How does a small, acidic helical protein grip a surface that mixes charge with grease? The target, a DUF3788 domain-containing protein from Bacteroidota, offers strands bearing nonpolar side chains, bordered by lysines, an arginine and polar loops. A binder must cover the nonpolar parts without stranding polar groups away from water.

Target sequence: MSASIFDLKNITPNDAMLAQELGVAMDWLNQIRDFIENNYGDLSLEWKYCGQKSGWVLKIFNKKRNVLFVVPLHGSFKIAFTFGEKAFNIIMDSDVPDYIKQALLNASKYTEGRPVQLLISSNEQLPPVLELIVIKLKS

Starting binder, 76 residues: DEEELDLFEDLIVFMDFEMDEADKEAVLAIARNGDVDAVSEEALEELVSEFRSFFGDNDFFKSPEALFRYLRRYVQ

The two are predicted to dock like this:
């Protein structure tokens, strides 16, 4: 698992730093942000220092609910979700790609959900990510 | 409590970020069974310190015992 490129505890990242490191991938992240804002509203963002191993991650909220985390990488990023049992069943019955379904099947299962991480390295991965956001927010 | 559920979801993701699979299973086994001796005290204190850095001060993460009491509510 790759750690955040922002690894200095005393330097909180910002959008300019993020855009510099993500390059083209910033457009993919902005599509995710815009999707949430345009369809649900009340988008907010919070940087959190996770620890020396992981560095800084970005939490994305709709209202007070954390929708997903973003782990910035050089030229790409990872996203992390937690999905409850209802969302899991909807995803498994959906048309999302098999690599996502396999990640969910291999995830640790807790009473309140399954954490899953996905590397986002191409624009073609966005439609299934947007579908996952819809499923997260309706369940 | 919705705030406690949201904290638990973040905790799960945090564990995924900071811990390999063996350490996660050890932490969850301790939460289920209450046996804190399954993991070294040094590893537990480091874990609690990282949780407190990520989540801020709260009563659930002030000690290994408090952390595992919290986890037990949601793991079982």
């Amino acid at each position: 698992m790759s750690a955040s490129i922002f690894d200095l505890k005393n330097i909180t990242p910002n959008d300019a730093m993020l855009a510099q490191e993500l390059g083209v991938a910033m457009d993919w992240l902005n599509q995710i942000r815009d999707f949430i804002e345009n369809n649900y509203g009340d988008l907010s963002l919070e940087w959190k220092y996770c620890g020396q191993k992981s560095g800084w991650v970005l939490k994305i909220f709709n209202k007070k609910r954390n929708v997903l985390f973003v782990v910035p990488l050089h030229g790409s990023f990872k996203i992390a979700f937690t999905f409850g049992e209802k969302a899991f069943n909807i995803i498994m019955d959906s048309d999302v790609p098999d690599y996502i379904k396999q990640a969910l099947l291999n995830a640790s299962k807790y009473t309140e959900g399954r954490p899953v991480q996905l590397l986002i390295s191409s624009n073609e991965q966005l439609p299934p990510v947007l579908e996952l956001i819809v499923i997260k927010l309706k369940s | 409590d919705e705030e406690e559920l949201d904290l638990f979801e973040d905790l799960i993701v945090f564990m995924d970020f900071e811990m390999d699979e063996a350490d996660k299973e050890a932490v969850l086994a301790i939460a289920r069974n209450g046996d804190v001796d399954a993991v070294s005290e040094e590893a537990l204190e480091e874990l609690v310190s990282e949780f407190r850095s990520f989540f801020g001060d709260n009563d659930f993460f002030k000690s290994p015992e408090a952390l595992f009491r919290y986890l037990r509510r949601y793991v079982q």

All structures and binding outcomes here are computed, not measured. Each design adds mutations to the baseline, the best binder so far. Mutations always refer to the binder, whose first helix makes most of the starting interface.

## Design 1: positions 12 and 17

Predicted binding improves after Ile12Val/Phe17Leu. Val12 keeps the target's Tyr110 and Pro115 and adds Thr82. Leu17 covers less than the phenylalanine did, but retains the target's Cys50, Ser54, Val71 and Gln117. Smaller side chains may let helix 1 settle more comfortably, though neither mutation can be credited alone. This becomes the baseline.

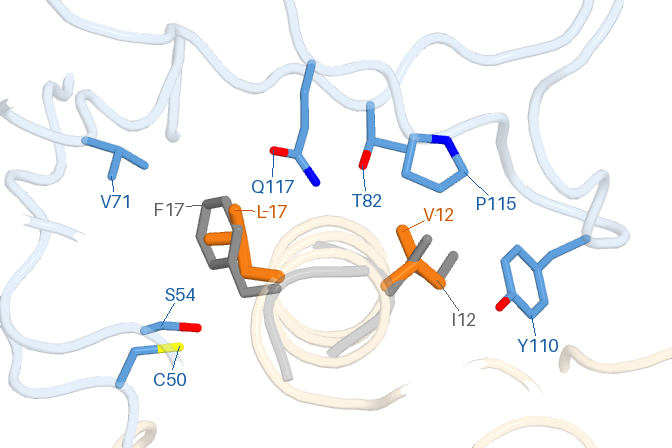
Ile12Val/Phe17Leu near the target's Cys50, Val71, Tyr110 and Pro115, with old side chains gray, new ones orange and target residues blue. Each close-up shows one of several predicted models, with close polar atoms joined by dashes; a bond that most other predictions lack is treated as absent in the text.

## Design 2: position 12

Consider Val12Lys, which is predicted to worsen binding. Lysine hydrogen-bonds to the backbone of the target's Glu112 but gives up Tyr110, and binder Leu5 loses Glu112. A charged group is probably poor compensation for nonpolar contact with that ring. Val12 stays.

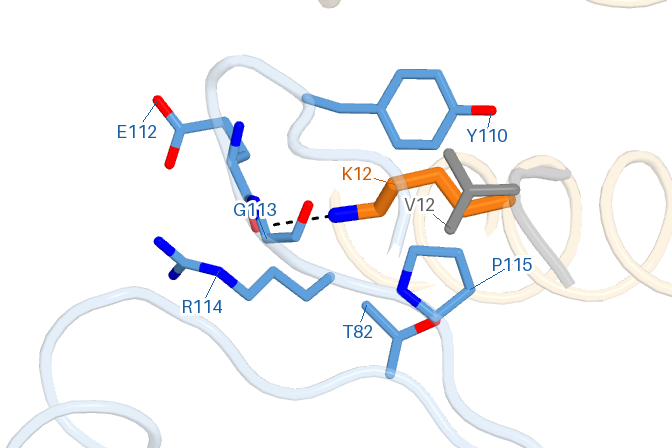
Val12Lys beside the target's Thr82, Tyr110, Glu112 and Pro115.

## Design 3: position 18

Should Glu18Gln be made, predicted recognition of the target continues about unaltered. At this end of helix 1, glutamine preserves the hydrogen bonds to the target's Ser54 and the contacts with Cys50 and Gly51. Hydrogen bonding therefore seems to matter more than charge here. The baseline keeps Glu18.

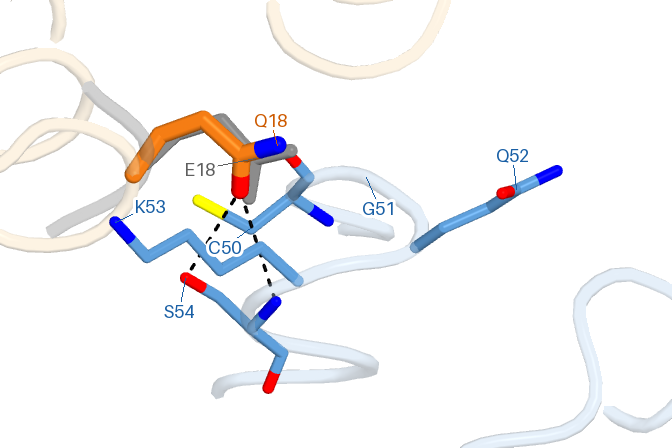
Glu18Gln beside the target's stretch from Cys50 to Ser54.

## Design 4: positions 9 and 16

Judged against the baseline, the Glu9Ser/Asp16Phe variant's predicted hold is far looser. Glu9 had salt bridges to the target's Arg65 and Lys136, and Asp16 hydrogen-bonded to Gln117. The variant cannot be placed reliably, so its contacts are unknown and the blame cannot be divided. Both mutations are dropped.

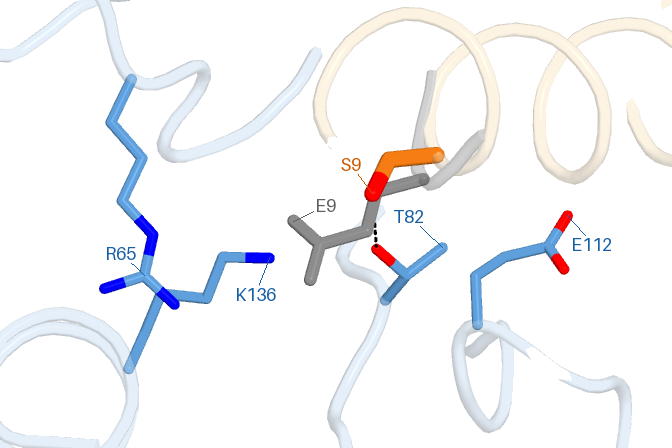
Glu9Ser with the target's Arg65, Thr82, Glu112 and Lys136.

## Design 5: positions 8 and 54

Following Phe8Tyr/Phe54Thr, the binder is expected to bind far less tightly, and no dependable binding mode emerges. Phe8 lay against the target's Tyr110 and Glu112, while Phe54, in helix 3, covered Lys48, Tyr49, Cys50 and Phe69. Threonine is plausibly too small to replace that ring, but the mutations are not separated. Neither is kept.

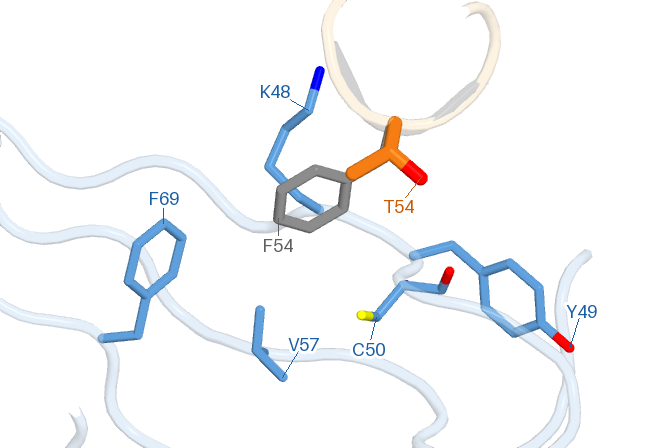
Phe54Thr, laid onto the earlier pose, with the target's Lys48, Tyr49, Cys50 and Phe69.

## Design 6: positions 14 and 19

Under Phe14Ala/Met19Gln, computed affinity falls steeply and the binder's placement becomes uncertain. Phe14 rested on the target's Cys50, whereas Met19, in the loop after helix 1, only grazed Lys53. Removing the ring could leave a gap at the interface or within the binder. The pair is discarded.

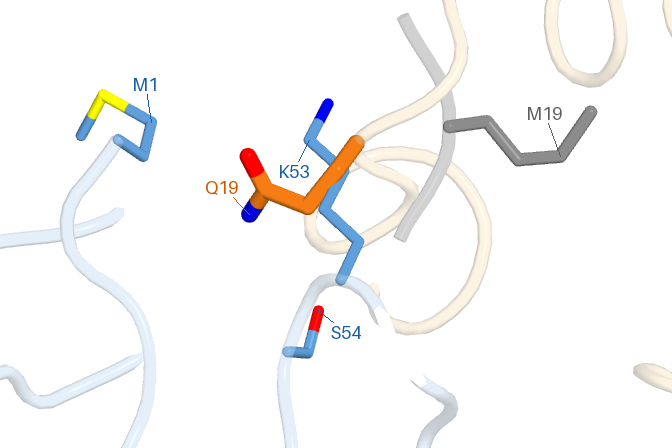
Met19Gln, laid onto the earlier pose, near the target's Met1, Lys53 and Ser54.

## Design 7: positions 16 and 17

Predicted binding is reduced after Asp16Ala/Leu17Met. Alanine cannot make aspartate's side-chain hydrogen bond to the target's Gln117, and methionine is more flexible than the leucine that met Cys50 and Val71. Either might hurt, but the modelled complex is too uncertain to say. The baseline stands.

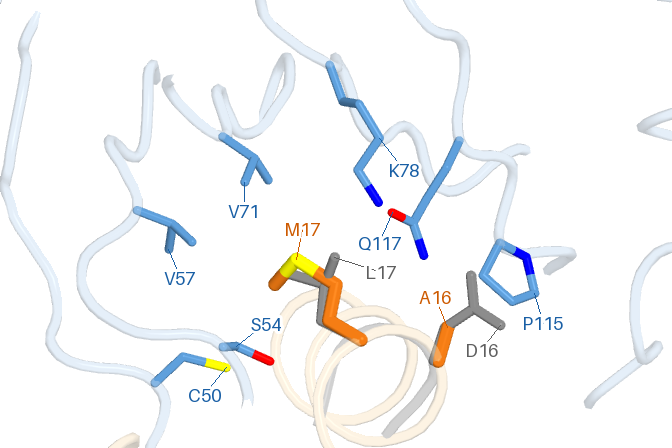
Asp16Ala/Leu17Met with the target's Cys50, Val71, Pro115 and Gln117.

## Design 8: position 6

Consider Asp6Tyr, which is predicted to improve binding. Near the start of helix 1, aspartate only brushed the target's Lys64 and Arg65. Tyrosine lies against Arg65, and aromatic rings suit arginine's flat, charged end. Binder Glu3 also gains a salt bridge to Lys64. Real contact apparently beats a loosely placed opposite charge, and Tyr6 joins the baseline.

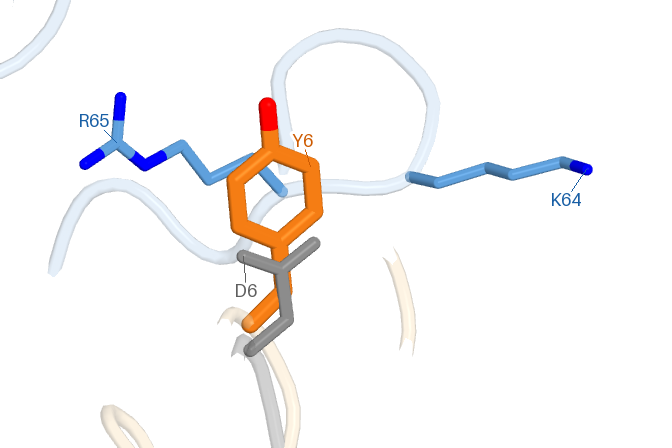
Asp6Tyr beside the target's Lys64 and Arg65.

## Design 9: position 75

Should Val75Gln be made, predicted recognition deteriorates. Valine, in helix 4, was at the fringe of the target's Tyr110 and Thr111, and glutamine adds a hydrogen bond to Thr111. The contacts do not explain the loss, though an exposed hydrogen bond often gains little over bonding to water. Val75 stays.

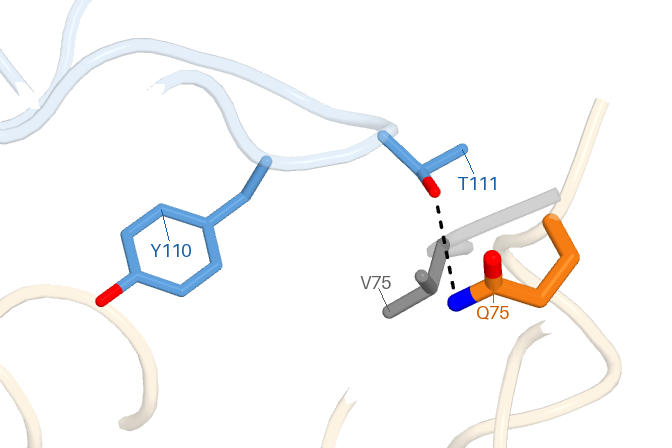
Val75Gln near the target's Tyr110 and Thr111.

## Design 10: positions 9 and 12

Against the baseline, the Glu9Gln/Val12Leu variant's modelled hold is firmer. Gln9 surrenders the salt bridges to the target's Arg65 and Lys136, keeps Thr82 and hydrogen-bonds to the Glu112 backbone, something an amide can do as a donor. Leu12 trades Thr82 for Gly113 while keeping Tyr110 and Pro115. Binder Lys24 and Arg32 also gain hydrogen bonds to the target's Ser108 and Tyr110. A closer fit to this loop may outweigh the lost charge pairs. Both mutations are carried forward.

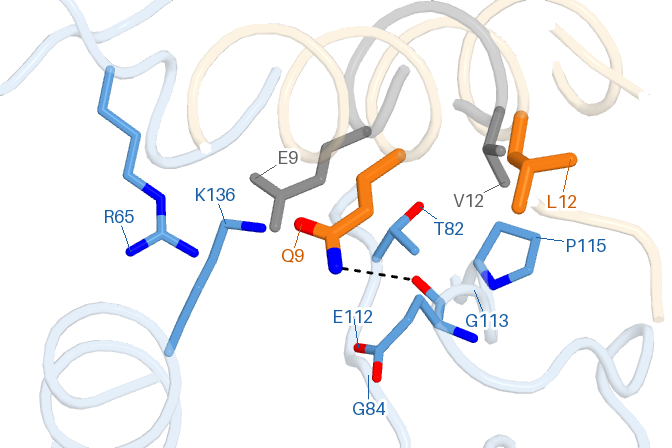
Glu9Gln/Val12Leu with the target's Arg65, Thr82, Glu112, Gly113, Pro115 and Lys136.

## Design 11: positions 16 and 17

Following Asp16Trp/Leu17Gln, the binder is predicted to bind far less tightly, and it docks differently. Position 16 leaves the target's Pro115, position 17 leaves Ser54 and Val71, and both end up near Tyr110. Added bulk beside a newly polar residue probably spoils the original fit. Neither is kept.

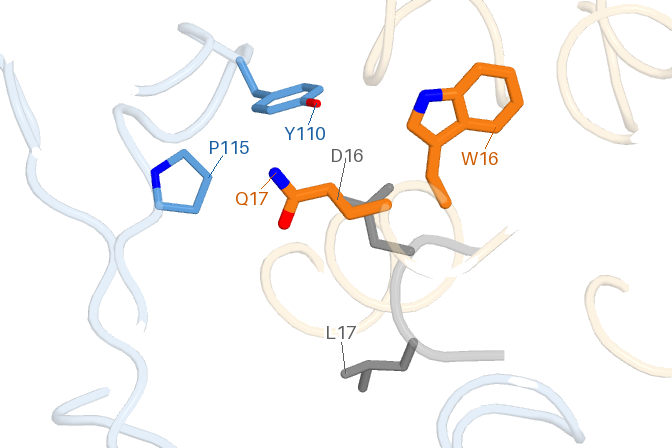
Asp16Trp/Leu17Gln with the target's Tyr110 and Pro115, the old binder laid onto the new pose.

## Design 12: positions 18, 19 and 75

Under Glu18Phe/Met19Glu/Val75Asn, computed affinity drops sharply. Phenylalanine cannot reproduce Glu18's hydrogen bonds to the target's Gln52, Lys53 and Ser54. Position 19 loses its backbone bond to Lys53, and position 75 leaves Tyr110. The lost polar network is a likely cause, though not an isolated one. All are dropped.

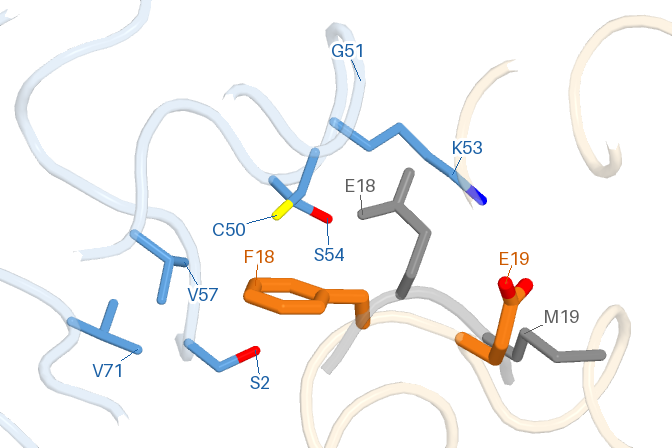
Glu18Phe/Met19Glu near the target's Cys50, Gly51, Lys53 and Ser54.

## Design 13: position 16

Predicted binding weakens after Asp16Tyr. The ring meets the target's Gln117 instead of Pro115, and the hydrogen bonds from binder Lys24 and Arg32 disappear. Every replacement so far at position 16, small or large, belongs to a weaker design, suggesting that aspartate's short polar side chain suits the spot. Asp16 stays.

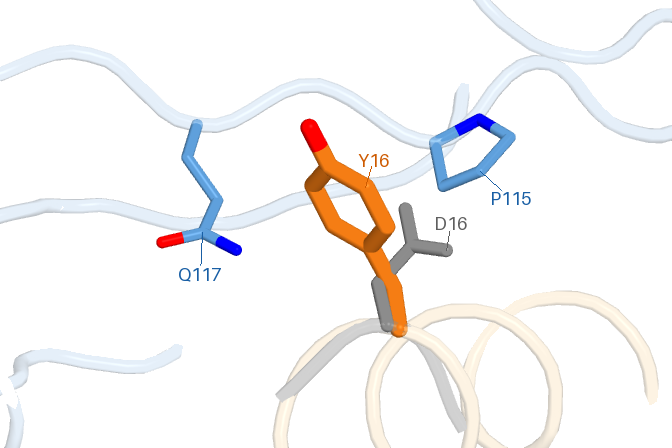
Asp16Tyr beside the target's Pro115 and Gln117.

## Design 14: positions 14 and 74

Consider Phe14Leu/Tyr74Gly, which is predicted to worsen binding greatly. Leu14 still reaches the target's Cys50, and position 74 is peripheral before and after, so these contacts explain little. Elsewhere, the bonds from binder Lys24 and Arg32 are lost. Removing rings and putting glycine in helix 4 may unsettle the binder itself. The baseline stands.

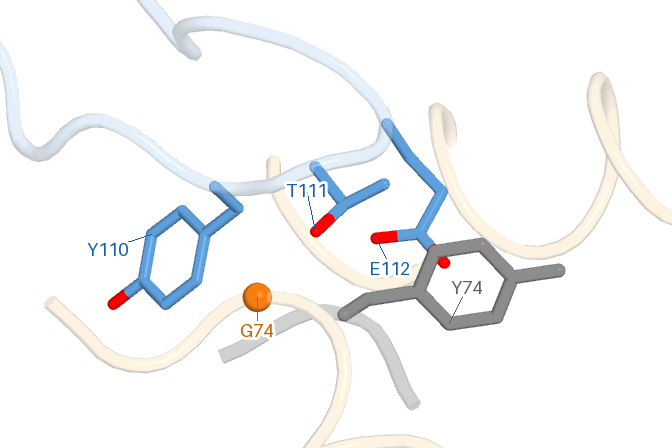
Tyr74Gly near the target's Tyr110, Thr111 and Glu112, the old binder laid onto the new pose.

## Design 15: positions 8, 28 and 49

Should Phe8Tyr/Leu28Ile/Ser49Arg be made, predicted recognition improves. Tyr8 exchanges the target's Tyr110 for Glu112 and hydrogen-bonds to the Thr111 backbone. Ile28, in helix 2, keeps Tyr110, while position 49 in helix 3 has no lasting target contact either way. Binder Asp16 regains its bond to Gln117, although those from Lys24 and Arg32 go.

The trio becomes the baseline, with credit shared. Since Tyr8 is tolerated here, Phe54Thr looks the likelier culprit in design 5, though the backgrounds differ.

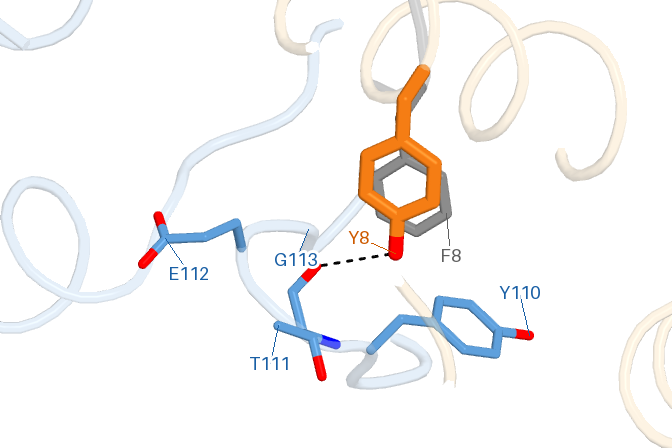
Phe8Tyr beside the target's loop from Tyr110 to Gly113.

## Design 16: positions 25 and 53

Compared with the baseline, the Glu25His/Ser53Glu variant's predicted hold is neither clearly firmer nor looser. Position 25 stays clear of the target. Glu53 keeps a backbone bond to the target's Lys48 and adds a salt bridge to Lys9, which may be too exposed to count for much. Neither mutation is adopted.

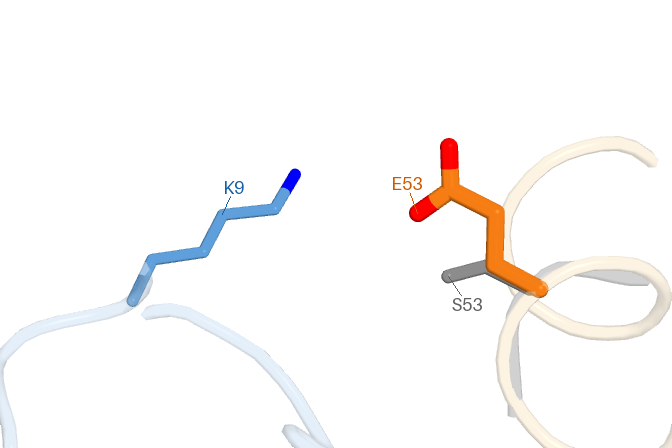
Ser53Glu with the target's Lys9.

## Design 17: position 74

Following Tyr74Phe, the binder is expected to bind about as tightly as the baseline. The hydrogen bond to the target's Thr111 comes from the binder's backbone and survives, so the hydroxyl appears dispensable. Tyr74 is retained.

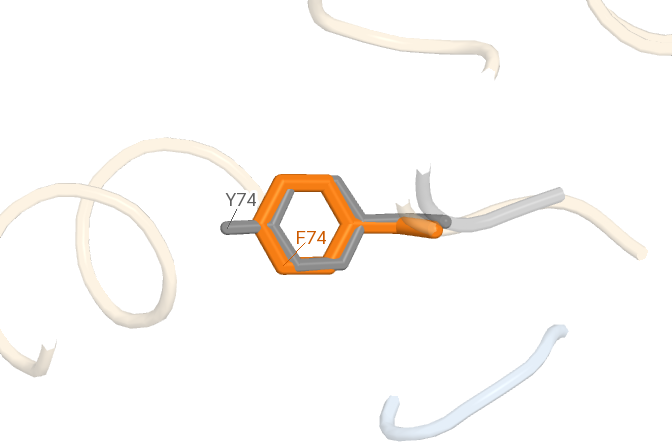
Tyr74Phe, with no target residue close enough to be drawn.

## What the predictions favor

The best binder is design 15, carrying Asp6Tyr/Phe8Tyr/Glu9Gln/Ile12Leu/Phe17Leu/Leu28Ile/Ser49Arg. It is predicted to bind far better than the start, with a confidently modelled interface.

Final sequence: DEEELYLYQDLLVFMDLEMDEADKEAVIAIARNGDVDAVSEEALEELVREFRSFFGDNDFFKSPEALFRYLRRYVQ

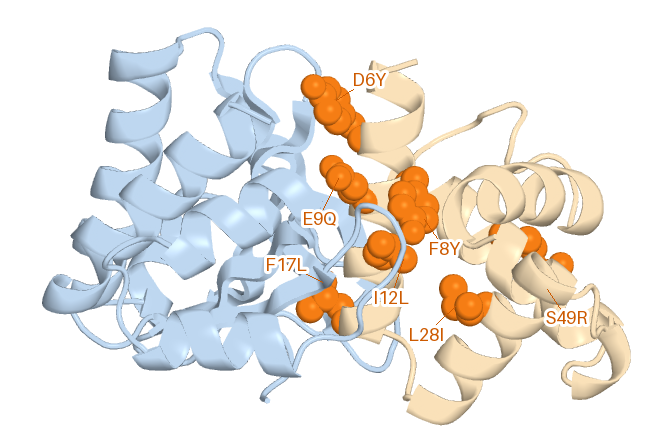
The final complex, with the target pale blue, the binder pale orange and side chains that differ from the start as orange spheres.

The predictions favor a nonpolar face on helix 1: leucine at binder position 12 against the target's Tyr110 and Pro115, Val13 against Phe69 and Ala80 to Thr82, Phe14 against Cys50, and leucine at 17 beside Gln117. Phe54 extends this cover from helix 3, and an aliphatic residue at 28 meets Tyr110.

Around that core, they favor tyrosine at binder position 6 for the target's Arg65, Tyr8 and Gln9 for the backbone of Thr111 and Glu112, Asp16 for Gln117, and glutamate or glutamine at 18 for the turn ending at Ser54. Only some of these preferences come from single mutations.

The computed results argue against lysine at 12, tyrosine at 16 and glutamine at 75. On evidence from combined mutations, they also discourage other replacements at 16, glutamine at 17, phenylalanine at 18 and removing the rings at 14, 54 or 74. An extra salt bridge or hydrogen bond at the rim is not enough by itself to raise predicted affinity.